Side-chain replacements in a nanobody against a DUF5104 protein

The nanobody covers the face of a set of strands, dotted with acidic and small polar side chains, together with a neighbouring helix and a loop bearing aromatic residues. This surface belongs to a DUF5104 domain-containing protein from Eubacteriales, and the sequence may represent just one domain.

Target: MFSQNSKKDIEDINKQISSFFEFIDGDIQEYSGDCASSSENNNGNKRIELDGMYHISTSKNEYYLNFYMVYKADDVPSDIGLSKIEIATEQTVNRENFMWDTSENGIFVVRE

Starting nanobody: EVQLVESGGGLVQAGGSLRLSCVASGITSFLNNMAWYRQPPGNERDWVATIRFSLTNYADSVKGRFTVSRDNAKNTLYLQMNSLEPEDTATYYCWDYRRKIWGQGTLVTVSS

All structures and effects here come from computational prediction, and none has been checked by experiment. Residues are numbered sequentially along each chain, without an antibody numbering scheme. Every replacement is in the nanobody, and each mutant is built from and compared with the reference, the best design so far.

1. Asn32Ile/Leu55Gly reduces predicted binding. In the reference, Asn32 of CDR1 only grazes target Ala36, while Leu55 of CDR2 rests against target Met53, Tyr64, Val93 and Trp100. The mutant cannot be placed reliably. Glycine would leave that hydrophobic patch uncovered, a plausible cost, though the two replacements cannot be separated.

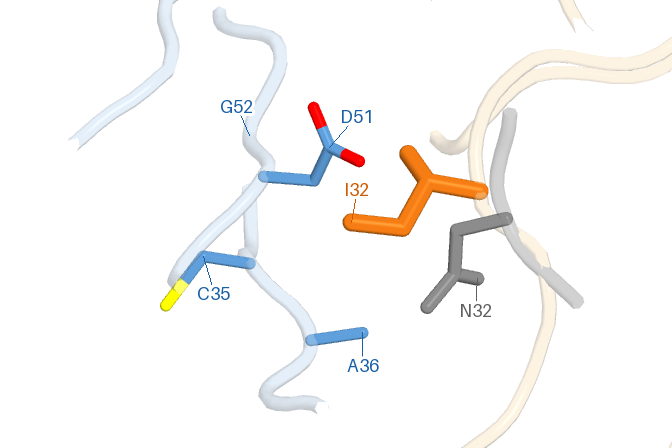
Asn32Ile near target Cys35, Ala36, Asp51 and Gly52, with the old side chain gray, the new one orange and target residues blue. Only one of the repeated predictions is pictured each time, with dashes for its possible hydrogen bonds; the text counts only contacts that most of the models share.

2. With Asn33Phe in CDR1, predicted binding is improved. Asparagine hardly reaches target Asp51, whereas the phenyl ring lies against Trp100 and Thr102 in the target's loop. This added nonpolar contact apparently outweighs a few losses in CDR2, including the hydrogen bond from Arg52 to target Asn66. The mutant becomes the reference.

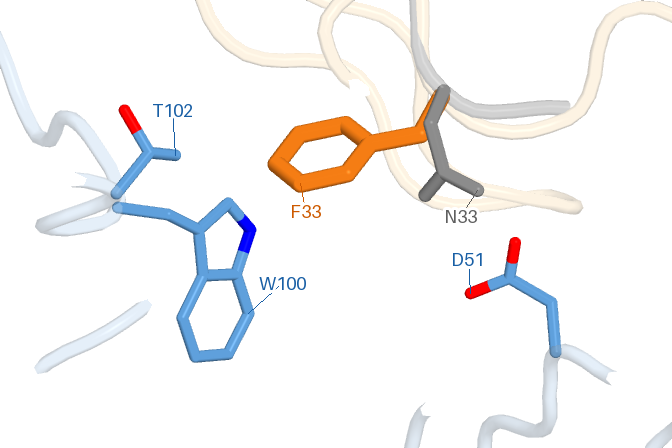
Asn33Phe with target Asp51, Trp100 and Thr102.

3. Asn57Val in CDR2 greatly reduces predicted binding. The asparagine hydrogen-bonds to the backbone of target Val93 and leans on target Phe98. Valine's side chain cannot form such a bond, which may explain why no dependable binding arrangement emerges.

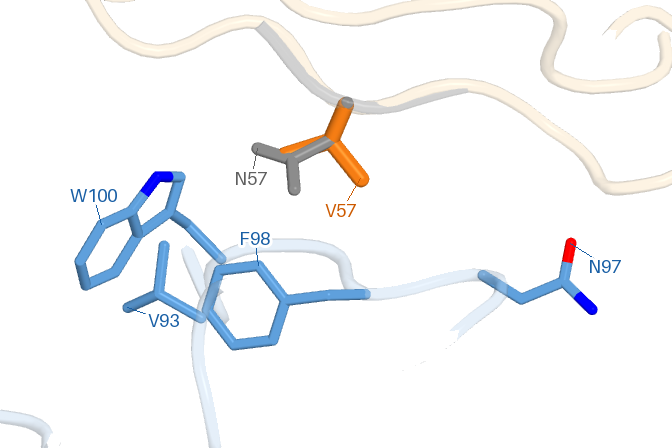
Asn57Val laid onto the reference pose, beside target Val93, Phe98 and Trp100.

4. For Ile27Leu/Arg98Trp, predicted binding is sharply reduced. Ile27 in CDR1 contacts target Ser38, and Arg98 in CDR3 forms a salt bridge with target Asp51 while lying against target Tyr68. The mutant's position is uncertain. Losing the charge is the likelier cause, but this pair alone cannot establish that.

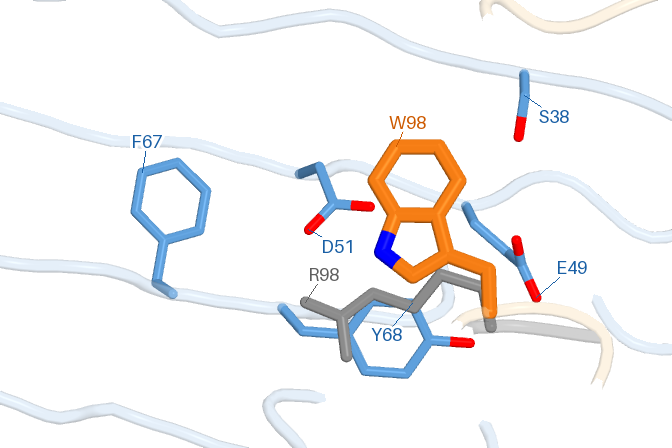
Arg98Trp laid onto the reference pose, near target Glu49, Asp51 and Tyr68.

5. Asn57Ser/Tyr58Ala, both in CDR2, leaves predicted binding reduced. Serine hydrogen-bonds to the backbone of target Phe98 in place of Val93, and position 58 skims target Asn97 with either side chain. Nanobody Arg52 gains a salt bridge to target Asp51 but loses contact with target Trp100. The drop is smaller than with valine, suggesting that position 57 suits a polar group, although Tyr58Ala clouds the comparison.

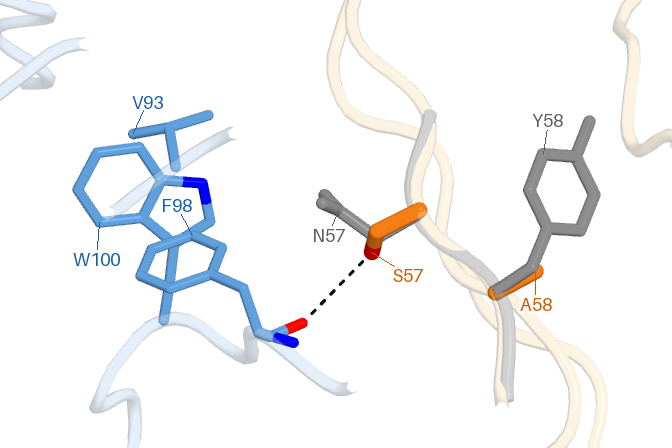
Asn57Ser/Tyr58Ala with target Val93, Phe98 and Trp100.

6. Arg98Ser brings a large reduction in predicted binding. Serine is uncharged and much shorter, so it can replace neither the salt bridge to target Asp51 nor, probably, the contact with target Tyr68. This single replacement is enough to leave the complex without a trustworthy model.

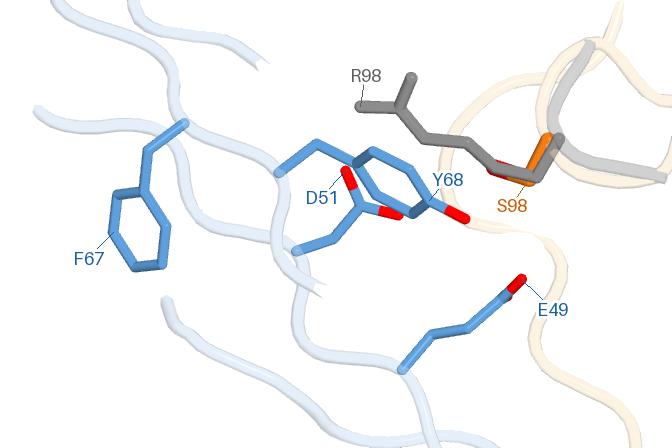
Arg98Ser laid onto the reference pose, near target Glu49, Asp51 and Tyr68.

7. Phe30Arg/Asn32Thr in CDR1 improves predicted binding. Phe30 rests on target Ala36, while the incoming arginine forms a salt bridge with target Asp34. Thr32 hydrogen-bonds to target Asp51, where asparagine merely brushed Ala36. Both suit an acidic surface, and neither can be credited alone. Although nanobody residues 2, 27 and 28 lose contacts along target Ser38 to Glu40, this is the new reference.

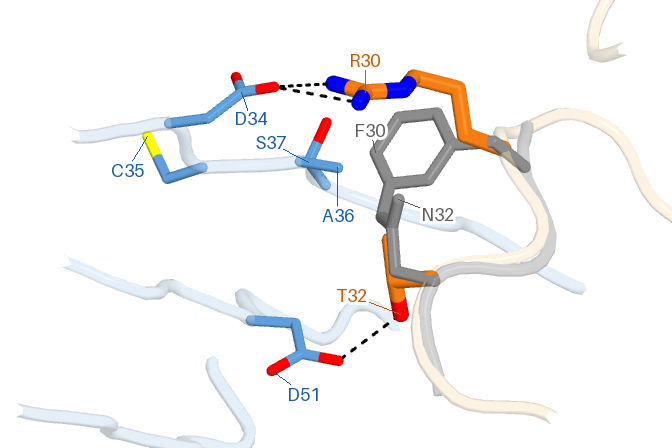
Phe30Arg/Asn32Thr with target Asp34, Ala36 and Asp51.

8. Under Phe33Tyr/Arg52His, predicted binding is reduced. Tyrosine keeps the ring contacts with target Trp100 and Thr102 and adds a hydrogen bond to the Trp100 backbone. In CDR2, histidine hydrogen-bonds to target Asp51 and Trp100 but gives up the salt bridge that Arg52 makes with target Glu86 in the reference. The new bonds evidently fail to compensate.

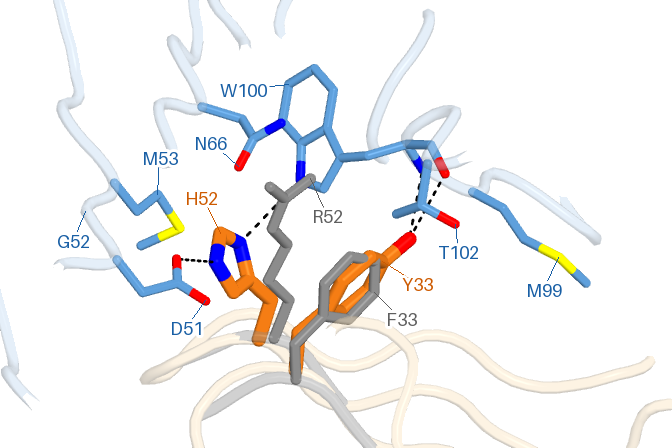
Phe33Tyr/Arg52His with target Asp51, Asn66, Trp100 and Thr102.

9. Phe33Tyr alone reduces predicted binding. Phenylalanine sits against target Trp100 and Thr102, but here tyrosine makes only glancing contact with them. The hydroxyl may be awkward to accommodate, since neither tyrosine mutant matches the reference, even when the ring stays in contact.

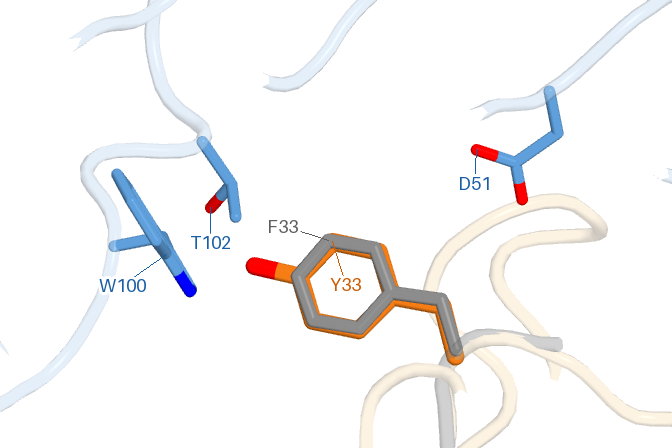
Phe33Tyr with target Asp51, Trp100 and Thr102.

10. Arg52His alone strongly reduces predicted binding. Histidine again bonds to target Asp51 and Trp100, and the salt bridge to target Glu86 again disappears, as does the contact between nanobody Leu55 and target Trp100. A shorter, mostly neutral side chain seems a poor substitute for arginine's reach and charge. The contacts do not clearly explain why this fares worse than mutant 8.

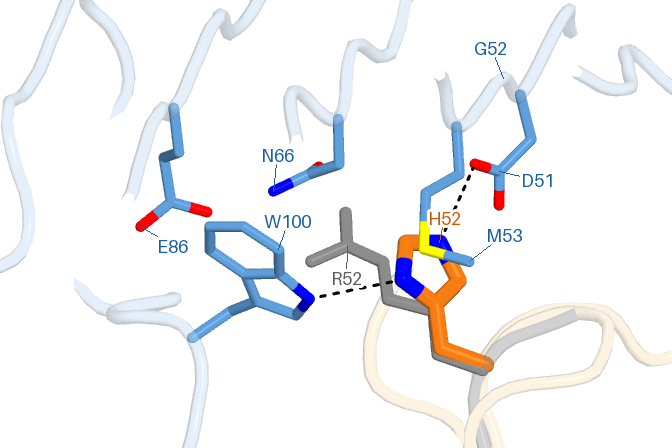
Arg52His with target Asp51, Asn66, Glu86 and Trp100.

11. With Arg98Leu, predicted binding is heavily reduced, and no credible placement is found. Leucine could in principle lie against target Tyr68 as arginine does, but it has no charge to offer target Asp51. Nonpolar bulk appears insufficient here.

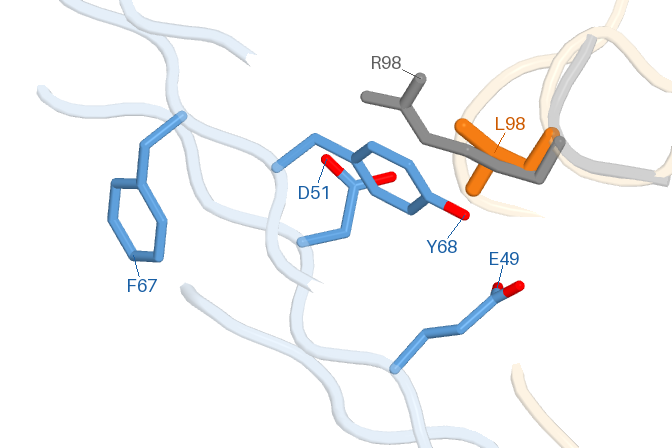
Arg98Leu laid onto the reference pose, near target Glu49, Asp51 and Tyr68.

12. Leu55Pro reduces predicted binding by a wide margin. Leucine nestles among target Met53, Val93 and Trp100, whereas the mutant has no reliably modelled interface. Proline reaches less far and constrains the backbone, so it could both uncover the patch and distort CDR2.

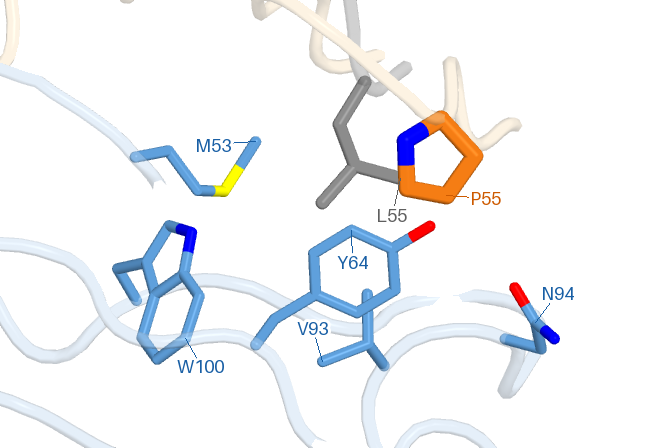
Leu55Pro with target Met53, Tyr64, Val93 and Trp100.

13. Ser29Gly in CDR1 gives improved predicted binding. Serine touches target Ser38, and glycine makes little contact itself. Its neighbours, however, gain backbone-to-backbone hydrogen bonds: Thr28 with target Ser39, replacing a side-chain bond, and Arg30 with target Ser37. Framework Val2 also regains contact with target Glu40. Glycine's flexibility probably lets the loop settle along the target strand. This mutant is carried forward as the reference.

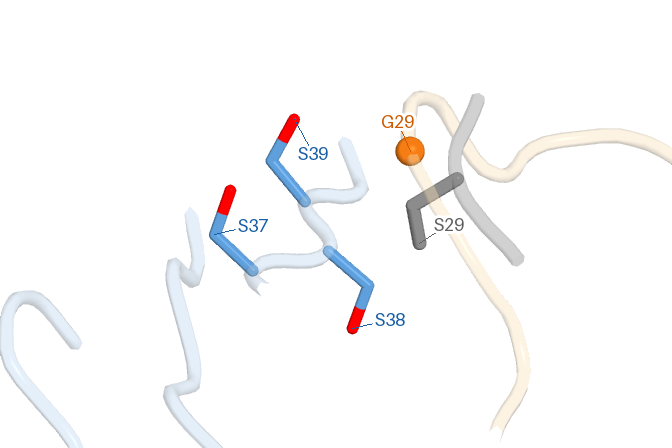
Ser29Gly with target Ser37, Ser38 and Ser39.

14. For Thr32Ile/Arg52His, predicted binding is much reduced. Isoleucine contacts target Ala36 and Asp51 but cannot keep threonine's hydrogen bond to Asp51. Histidine once more forfeits the salt bridge to target Glu86, and nanobody Arg30 loses its backbone bond to target Ser37. Because Arg52His is costly alone, isoleucine's share is unknown.

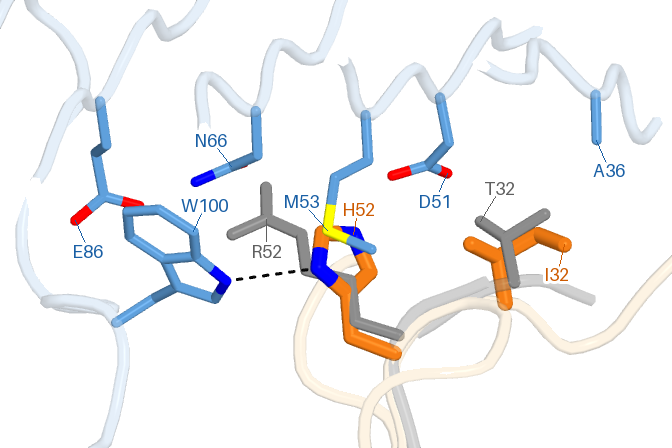
Thr32Ile/Arg52His with target Ala36, Asp51, Glu86 and Trp100.

15. Arg98Pro leads to severely reduced predicted binding, with no convincing model of the complex. Proline cannot form the salt bridge to target Asp51 and may also bend CDR3. Tryptophan, serine, leucine and proline differ widely in shape, yet all lack positive charge, which points to that bridge as the common loss.

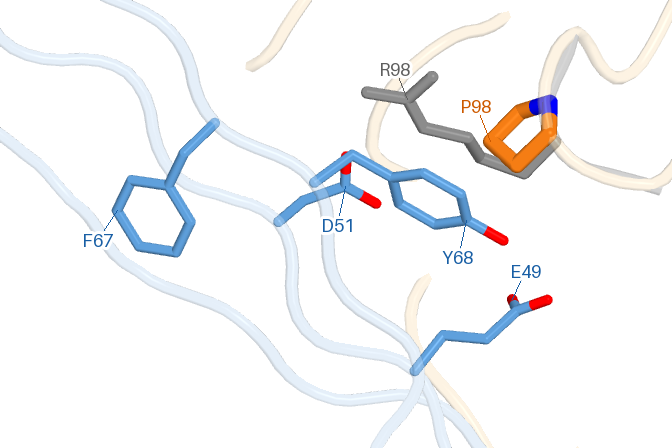
Arg98Pro laid onto the reference pose, near target Glu49, Asp51 and Tyr68.

16. Thr28Leu/Leu55Thr greatly reduces predicted binding and leaves the nanobody's placement in doubt. Thr28 bonds to target Ser39 through its backbone, which leucine could in principle preserve. Threonine at 55 is smaller and more polar than the leucine covering target Met53, Tyr64, Val93 and Trp100. Poorer packing there would fit the glycine and proline results, though Thr28Leu may contribute.

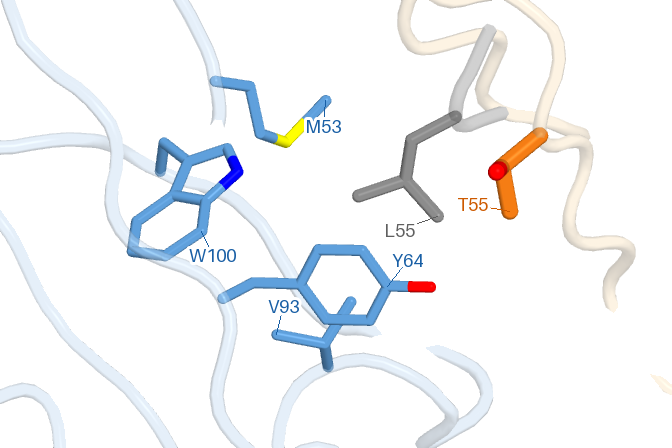
Leu55Thr with target Met53, Tyr64, Val93 and Trp100.

The best design is mutant 13, carrying Ser29Gly/Phe30Arg/Asn32Thr/Asn33Phe. Its predicted binding is greatly improved over the start, and its interface is modelled with confidence.

Final nanobody: EVQLVESGGGLVQAGGSLRLSCVASGITGRLTFMAWYRQPPGNERDWVATIRFSLTNYADSVKGRFTVSRDNAKNTLYLQMNSLEPEDTATYYCWDYRRKIWGQGTLVTVSS

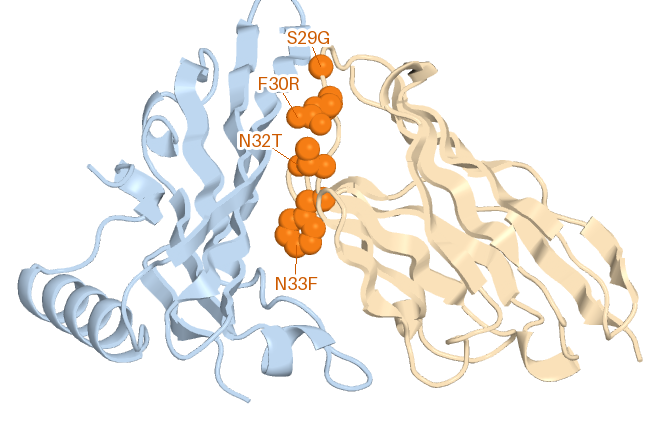
The whole final complex, with the target pale blue, the nanobody pale orange and side chains that differ from the start as orange spheres.

Against this target's acidic residues, the predictions favor arginine at nanobody position 98 for Asp51 and at 52 for Glu86. They also favor Arg30 and Thr32, tested as a pair, facing target Asp34 and Asp51. The nonpolar surface around target Trp100 is best served by Phe33 and Leu55 in the nanobody. Asparagine at 57 supplies a hydrogen bond to the target backbone, and glycine at 29 appears to help CDR1 pair with target Ser37 and Ser39. Nanobody Trp47, Phe53 and Arg99 also make contacts but are never varied.

The predictions argue against uncharged side chains at 98, histidine at 52, valine at 57, tyrosine at 33, and proline or, less certainly, other small residues at 55. Overall, they favor long, positively charged side chains reaching the target's carboxylates, with hydrophobic ones covering the patch beside them.